Residue replacements in an antibody Fv against a tetratricopeptide repeat protein

The target is a tetratricopeptide repeat protein from Phycisphaerae.

Target sequence: MSNASDRLTKLQAMLERQPGDTFTLYAIGLEYKKAGDHERAIEHLDKVIQFDPGYCYAYYQKGQILETVGDIDAAKTVYQAGIASARAKGDAHALSELQGALQMIE

Starting Fv, with heavy (H:) and light (L:) chains each numbered sequentially: VH: QVQLVQSGAEVKKPGSSVKVSCKASGYRFSFFLMHWVRQAPGQGLEWIGWILPSLGITEYNEKFKGKATITADESTNTAYMELSSLRSEDTAVYYCARLNFWNSEDYWGQGTLVTVSS VL: DIQMTQSPSTLSASVGDRVTITCRSSQSLEPGIGINGLEWYQQKPGKAPKLLIYKASSLQSGVPARFSGSGSGTEFTLTISSLQPDDFATYYCFQNVQPSPTFGQGTKVEVK

Predicted complex (target, then binder):
Amino acid sequence: MSNASDRLTKLQAMLERQPGDTFTLYAIGLEYKKAGDHERAIEHLDKVIQFDPGYCYAYYQKGQILETVGDIDAAKTVYQAGIASARAKGDAHALSELQGALQMIE
Amino acid sequence: QVQLVQSGAEVKKPGSSVKVSCKASGYRFSFFLMHWVRQAPGQGLEWIGWILPSLGITEYNEKFKGKATITADESTNTAYMELSSLRSEDTAVYYCARLNFWNSEDYWGQGTLVTVSS
Amino acid sequence: DIQMTQSPSTLSASVGDRVTITCRSSQSLEPGIGINGLEWYQQKPGKAPKLLIYKASSLQSGVPARFSGSGSGTEFTLTISSLQPDDFATYYCFQNVQPSPTFGQGTKVEVK
Repeated sequence: MSNASDRLTKLQAMLERQPGDTFTLYAIGLEYKKAGDHERAIEHLDKVIQFDPGYCYAYYQKGQILETVGDIDAAKTVYQAGIASARAKGDAHALSELQGALQMIE
Repeated sequence: QVQLVQSGAEVKKPGSSVKVSCKASGYRFSFFLMHWVRQAPGQGLEWIGWILPSLGITEYNEKFKGKATITADESTNTAYMELSSLRSEDTAVYYCARLNFWNSEDYWGQGTLVTVSS
Repeated sequence: DIQMTQSPSTLSASVGDRVTITCRSSQSLEPGIGINGLEWYQQKPGKAPKLLIYKASSLQSGVPARFSGSGSGTEFTLTISSLQPDDFATYYCFQNVQPSPTFGQGTKVEVK
């Protein structure tokens, strides 16, 4: 298993070849989240959402990071955006999960 | 607290139908998937399907399509599962459950024994 | 649909034994979105199942530390480091990656 530095380097190289690839952007976001770099994690998750507004997991992950750093109002806002996305997409599973996350902090 | 309370045991004849209820309390019933799971005597767990009550959207295990019908009544916070054309192999304990996978939560009803005897 | 296959189906063990149960999925439970959808449930006779482990390796609140999960992709393991009397039960793996979740067939852990 590669260390976090090696994994991130490989992902960034993949992103340079396909800058809008939401899988790669999401994976980079999660590597920064694991490393505790919340600002860079959110930055990459925001790009995922920009390229694919229906990527419901990105809203959930961003909300989780915002809860961790204590910005509960921002977490509520992003969960609500994810709920709207899941509803528009007809994704009942994601909708239920995002509503659950919001309820936990209301 | 979240609580799921199911209707009582049923004894049915082959060819009839049964409707099991699951009354939810302690959370916003309409906003969460309600799952149904069965377990025949001495057998494993089988997922039957789920409903999202707010949208009326359902998903079914292919094995149970045409056999099970899952509905919900938002005014009473109650989910239902109806089984048609009952056979002896439909004898099982039937559970309702609220399973939130991203939030790692599970809440189960107490189970309803449906016995189908010839 | 994703099929889940557990092994063994039945396991005889004594208190204090290390117990290992495996679960194999027909498709990756990490479809490149970064969430492992593998869960482990414990069930005792006459009772509803109880969640033990989520995301393949995370312990649910209140679950004893002797339980651990590992694995990724298509192969997963539940380990009980030192079996206790309370641990004789049936264990199920469960996938939640697709809209149609599925259980494994179960592994019964019984007294040797």

Every structure and outcome described here is a computed prediction, and none rests on a measurement.

The first design makes the replacement L:Ile35Glu in CDR-L1, where the isoleucine rests against target Tyr57. The change is expected to strengthen the complex, and this design becomes the current lead. The glutamate keeps that contact, adds a hydrogen bond to the tyrosine and reaches target Leu30. It probably suits the site because its methylene groups can pack while its carboxylate accepts a hydrogen bond.

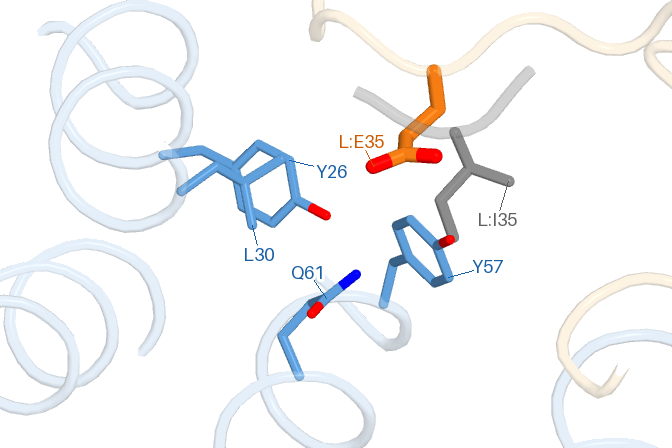
L:Ile35Glu, with the old side chain in gray, the new one in orange and target Tyr26, Leu30, Tyr57 and Gln61 in blue. These views use one predicted model apiece and draw its polar contacts as dashes; a bond that most other predictions lack is treated as absent in the text.

H:Leu99Ala shortens a CDR-H3 residue that only grazes target Glu97. Should the binder carry it, predicted affinity falls, so the leucine stays. Alanine makes no lasting target contact, although H:Asn100 gains a hydrogen bond to the backbone of target Ser96. The leucine may matter chiefly as support for its loop.

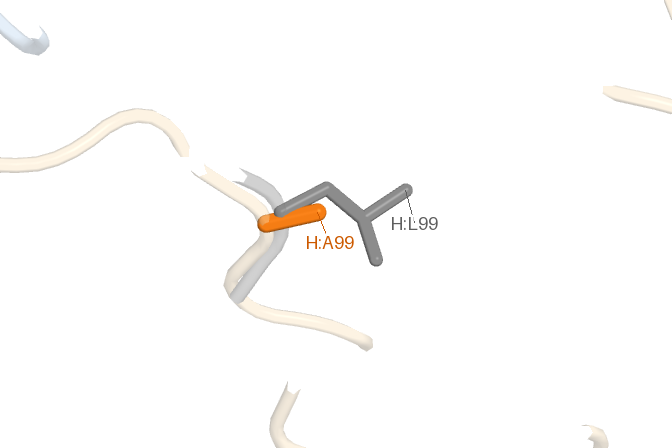
H:Leu99Ala, with no target residue near enough to be drawn.

The next design combines H:Leu33Glu, H:Leu52His, H:Asn103Asp and L:Gly32Met. In the current lead, H:Leu33 lies against target His93 and Ser96, bonding to the latter through its backbone, and H:Leu52 meets target Ala92 and Leu95. H:Asn103 hydrogen-bonds to target Tyr60, and L:Gly32 brushes target Phe23. The set seems to diminish computed affinity greatly and is dropped. No reliable binding pose emerges. Putting polar groups in place of two packed leucines is a plausible cause, but no replacement can be singled out.

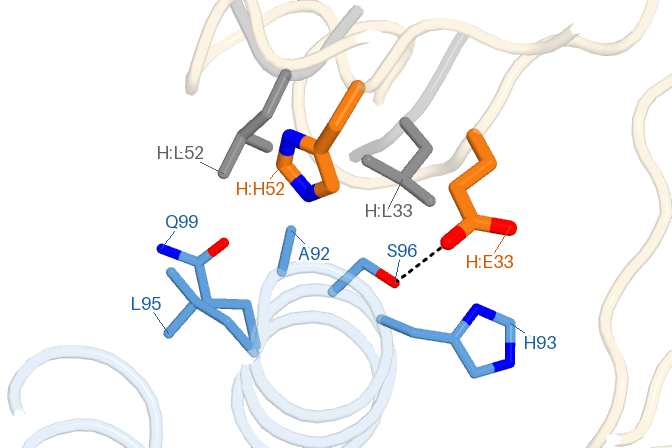
H:Leu33Glu and H:Leu52His beside target Ala92, His93, Leu95 and Ser96.

H:Asn100Leu alters a CDR-H3 residue in marginal contact with target Ser96 and Glu97. Against the target, it makes for a better predicted binder and is carried forward. Leucine packs against target Glu97, while H:Phe32 gains contact with target Gln99 and H:Asn103 with target Ala101 and Met104. A nonpolar side chain along the glutamate's aliphatic portion may seat the whole loop more closely.

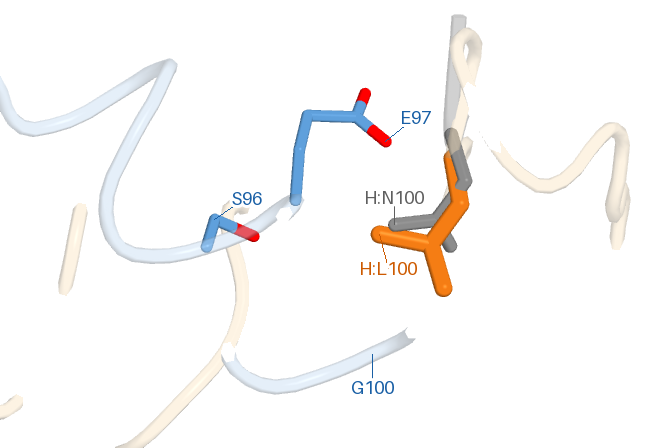
H:Asn100Leu with target Ser96, Glu97 and Gly100.

H:Leu100Phe, H:Phe101Tyr and H:Glu105Asn are then tried together in CDR-H3. The leucine contacts target Glu97, the phenylalanine lies on target His93 and bonds to Glu97 through its backbone, and the glutamate skims target Met104. Next to the current lead, this variant is predicted to bind far worse and is set aside. It cannot be placed on the target with confidence, so crowding by the larger side chains is only a conjecture.

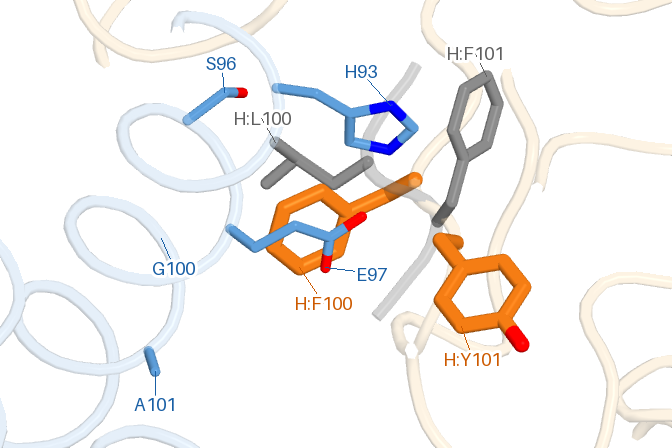
H:Leu100Phe and H:Phe101Tyr near target His93, Ser96, Glu97 and Gly100.

H:Phe101Gln, made alone, removes the ring that lies on target His93. The variant binds worse in the model and is not kept. Its backbone still bonds to target Glu97, but the histidine contact disappears, as do the H:Phe31 backbone bond to target Gln99 and the H:Asn103 contact with target Met104. The ring apparently supplies packing that glutamine cannot.

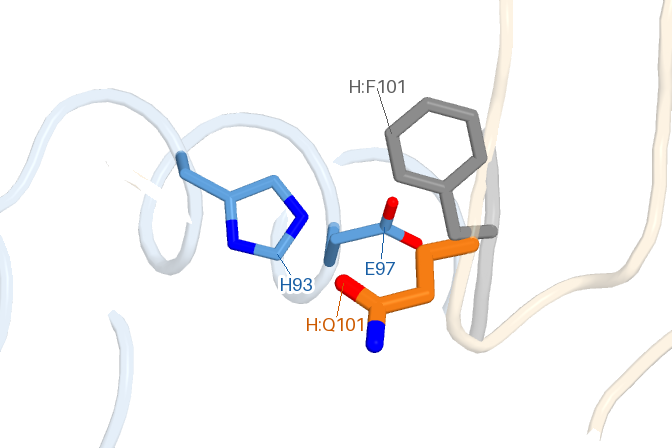
H:Phe101Gln with target His93 and Glu97.

H:Phe101Leu exchanges the same ring for an aliphatic side chain. This is expected to weaken the complex severely, and the current lead stands. Again the backbone bond survives while packing against target His93 is lost, and L:Glu35 gives up a hydrogen bond it had been making to target Gln61. In this background, hydrophobicity alone seems no substitute for the ring.

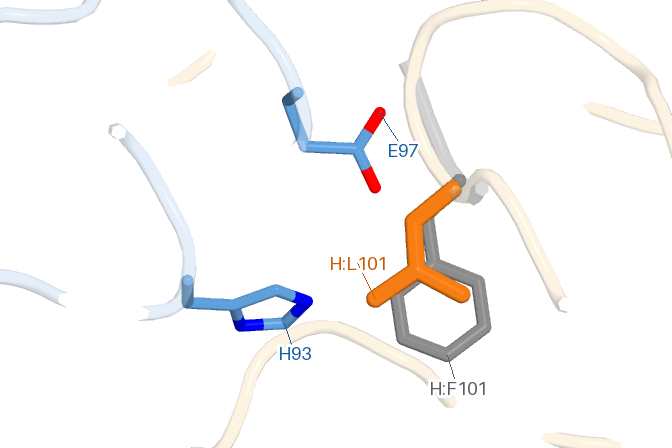
H:Phe101Leu with target His93 and Glu97.

L:Ile33Phe enlarges a CDR-L1 residue that sits against target Ala27. With this replacement, predicted affinity holds roughly steady, and isoleucine is retained. The ring contacts the same alanine and finds no further partner, which probably explains why the extra bulk brings little.

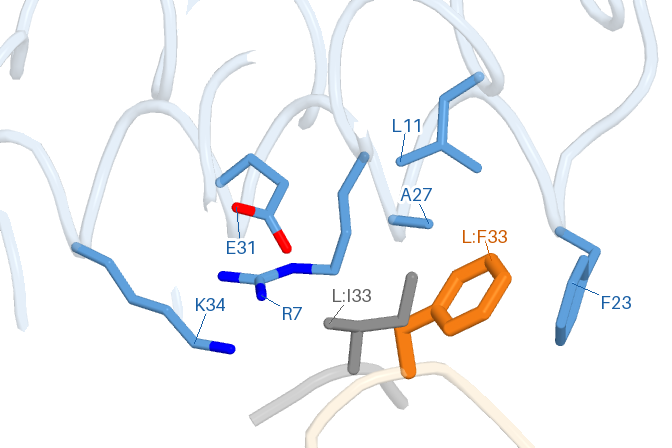
L:Ile33Phe among target Arg7, Leu11, Phe23, Ala27 and Glu31.

H:Leu100Ile substitutes an isomer for the leucine packed against target Glu97. It seems to diminish modelled affinity sharply and is discarded. Isoleucine scarcely reaches the glutamate, H:Asn103 loses target Ala101 and Met104, and L:Glu35 loses its bond to target Gln61. Branching next to the backbone may disturb the fit of the loop.

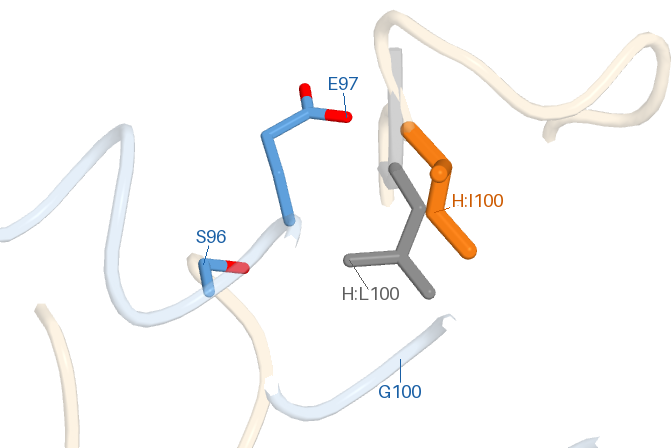
H:Leu100Ile with target Ser96, Glu97 and Gly100.

H:Tyr27Ser removes a CDR-H1 ring that only brushes target Gln103. It makes for a much worse predicted binder, so tyrosine stays. Serine's contact is equally faint. L:Glu35 picks up target Leu30, but the H:Phe31 backbone bond to target Gln99 and the H:Asn103 contact with target Met104 vanish. Direct contacts do not explain the loss, and the tyrosine may instead brace its loop.

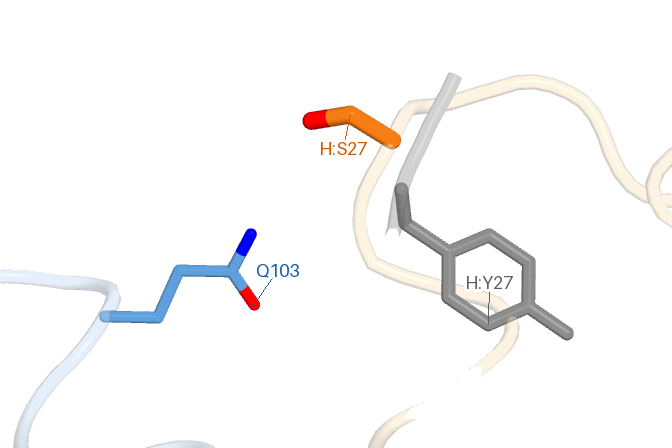
H:Tyr27Ser beside target Gln103.

H:Ile57Gln in CDR-H2, H:Leu100Met and L:Ile33Tyr together replace residues that contact target Ala92, Glu97 and Ala27, respectively. Next to the current lead, the variant is predicted to bind better, and all three are adopted. Each keeps its predecessor's contact. H:Gln57 adds a hydrogen bond to the backbone of target Gly90, while L:Tyr33 spreads over target Tyr26, Leu30 and Glu31 and hydrogen-bonds to that glutamate. Since phenylalanine there made little difference, the hydroxyl may be useful, though its effect is not isolated.

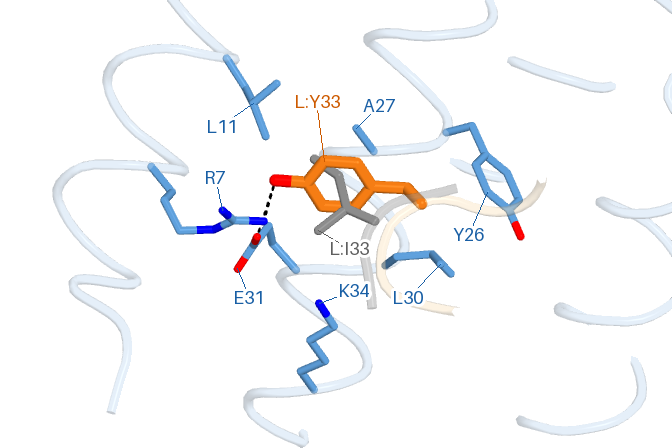
L:Ile33Tyr among target Tyr26, Ala27, Leu30 and Glu31.

H:Met100Leu reverts the residue lying against target Glu97. The variant is modelled to bind about as well, and the current lead keeps methionine. Leucine makes the same contact, suggesting that the preceding gain came from H:Gln57, L:Tyr33 or both.

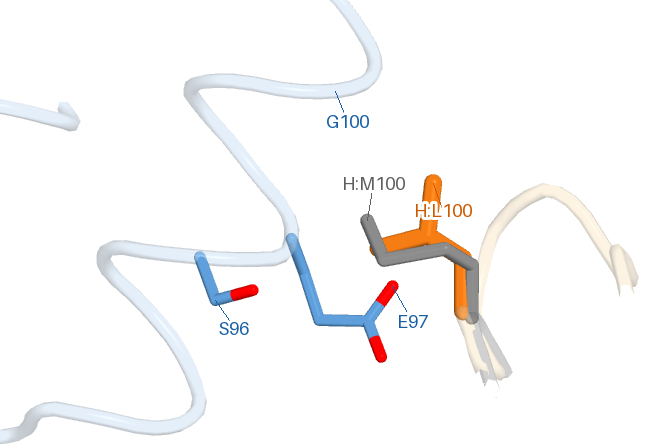
H:Met100Leu with target Ser96, Glu97 and Gly100.

Another design joins H:Met100Leu to H:Phe101Leu, H:Asn103Asp and L:Pro31Leu. Beforehand, the methionine contacts target Glu97, the phenylalanine ring target His93 and the asparagine target Tyr60, while the CDR-L1 proline has no consistent partner. The combination is expected to strengthen the complex and becomes the current lead. L:Leu31 now packs against target Tyr57, and H:Asp103 keeps the packing and hydrogen bond with target Tyr60 while adding a bond to the backbone of target Ala101. L:Tyr33 reaches target Phe23 and L:Asn96 hydrogen-bonds to target His93, although H:Phe31 loses its backbone bond to target Gln99. H:Leu100 still lies against target Glu97, and H:Leu101 retains only its backbone bond there. H:Phe101Leu was very costly alone in an earlier lead, so the new contacts may compensate for the missing ring, but the credit cannot be apportioned.

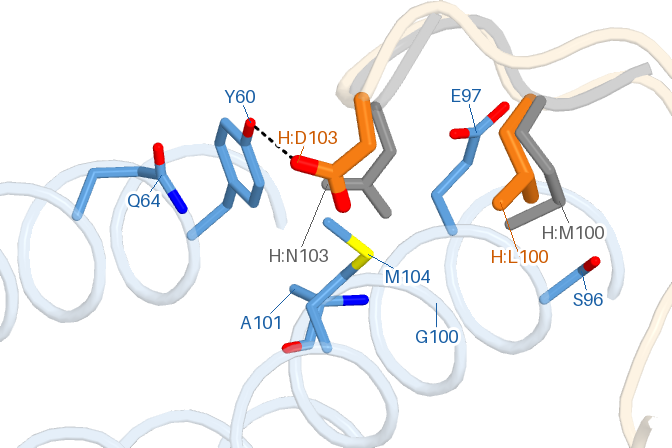
H:Asn103Asp and H:Met100Leu near target Tyr60, Glu97, Ala101 and Met104.

H:Phe31Ile, H:Phe32Tyr and L:Glu35Thr follow as a set. Both CDR-H1 phenylalanines touch target Gln99, H:Phe32 also covers target Gly100 and Gln103, and the glutamate hydrogen-bonds to target Tyr57 and Gln61. Should the binder carry all three, predicted affinity falls steeply, so none is kept. H:Ile31 packs against target Gln99 and Gln103 and bonds through its backbone to Ser96 and Gln99, while H:Tyr32 bonds to target Gln103. However, L:Thr35 makes neither of the glutamate's bonds, and H:Gln57 and H:Asp103 lose theirs to the target backbone. Threonine is probably too short, though the CDR-H1 changes may also shift the fit.

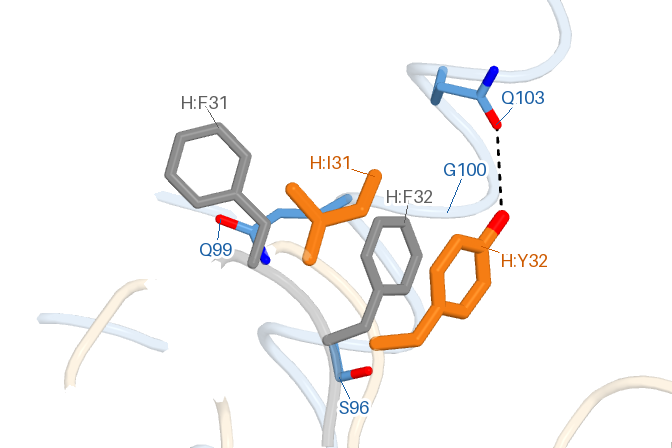
H:Phe31Ile and H:Phe32Tyr with target Ser96, Gln99, Gly100 and Gln103.

H:Tyr27Lys, H:Phe31Leu and H:Leu100Ile change residues that respectively graze target Gln103, rest on Gln99 and pack against Glu97. Together they seem to diminish computed affinity greatly, and the current lead is unchanged. H:Leu31 keeps target Gln99 and adds a backbone bond to it, but H:Lys27 and H:Ile100 hardly touch the target, and the bonds to target Gly90 and Ala101 are again lost. H:Leu100Ile, damaging alone earlier, is a likely contributor, as is removal of the tyrosine.

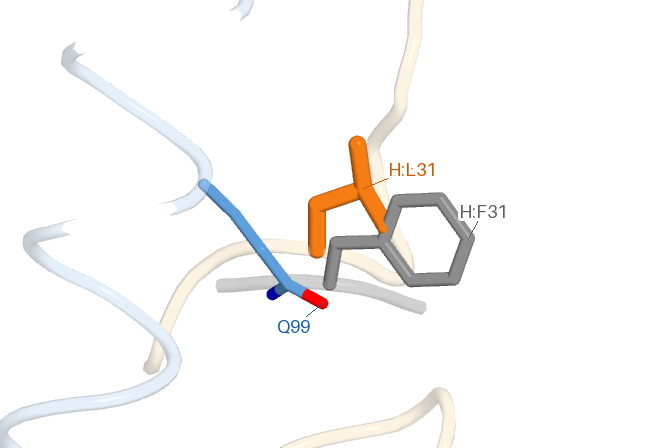
H:Phe31Leu beside target Gln99.

The best design overall carries H:Ile57Gln, H:Asn100Leu, H:Phe101Leu, H:Asn103Asp, L:Pro31Leu, L:Ile33Tyr and L:Ile35Glu. It is predicted to bind far better than the starting Fv, and its interface is modelled with confidence.

Final sequence: VH: QVQLVQSGAEVKKPGSSVKVSCKASGYRFSFFLMHWVRQAPGQGLEWIGWILPSLGQTEYNEKFKGKATITADESTNTAYMELSSLRSEDTAVYYCARLLLWDSEDYWGQGTLVTVSS VL: DIQMTQSPSTLSASVGDRVTITCRSSQSLELGYGENGLEWYQQKPGKAPKLLIYKASSLQSGVPARFSGSGSGTEFTLTISSLQPDDFATYYCFQNVQPSPTFGQGTKVEVK

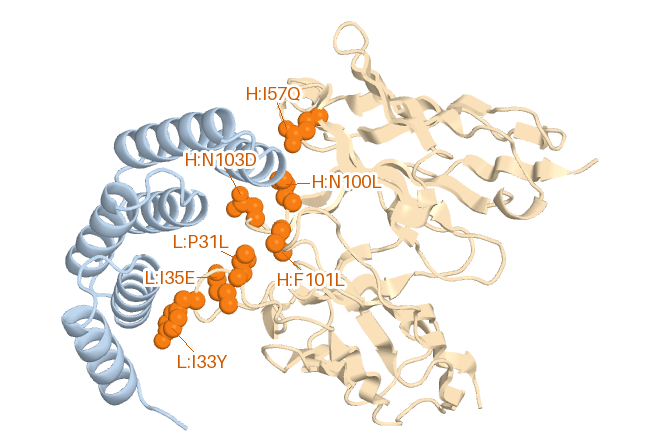
The final complex, with the target in pale blue, the binder in pale orange and side chains that differ from the start as orange spheres.

The predictions favor a binder centered on CDR-H3. H:Trp102, never varied, packs among target Cys56, Tyr57, Tyr60, Ala94, Glu97 and Leu98. Beside it, they favor leucine or methionine at H:100 against target Glu97, and accept aspartate or asparagine at H:103 as a hydrogen-bonding partner for target Tyr60. Target His93 appears to need either the H:Phe101 ring or compensation such as the bonds from L:Asn96. Aromatic residues at H:31, H:32 and H:50 and leucines at H:33 and H:52 line the same target helix, with glutamine at H:57 reaching the backbone of target Gly90.

In CDR-L1, the predictions favor glutamate at L:35 for target Tyr57 and Gln61 and, on the evidence of combined replacements, tyrosine at L:33 and leucine at L:31. They disfavor isoleucine at H:100, small side chains at H:27 or H:99 despite the slight contact there, and uncompensated loss of the H:101 ring. Less certainly, they also argue against polar residues at H:33 and H:52 and added aromatic bulk at H:100 and H:101.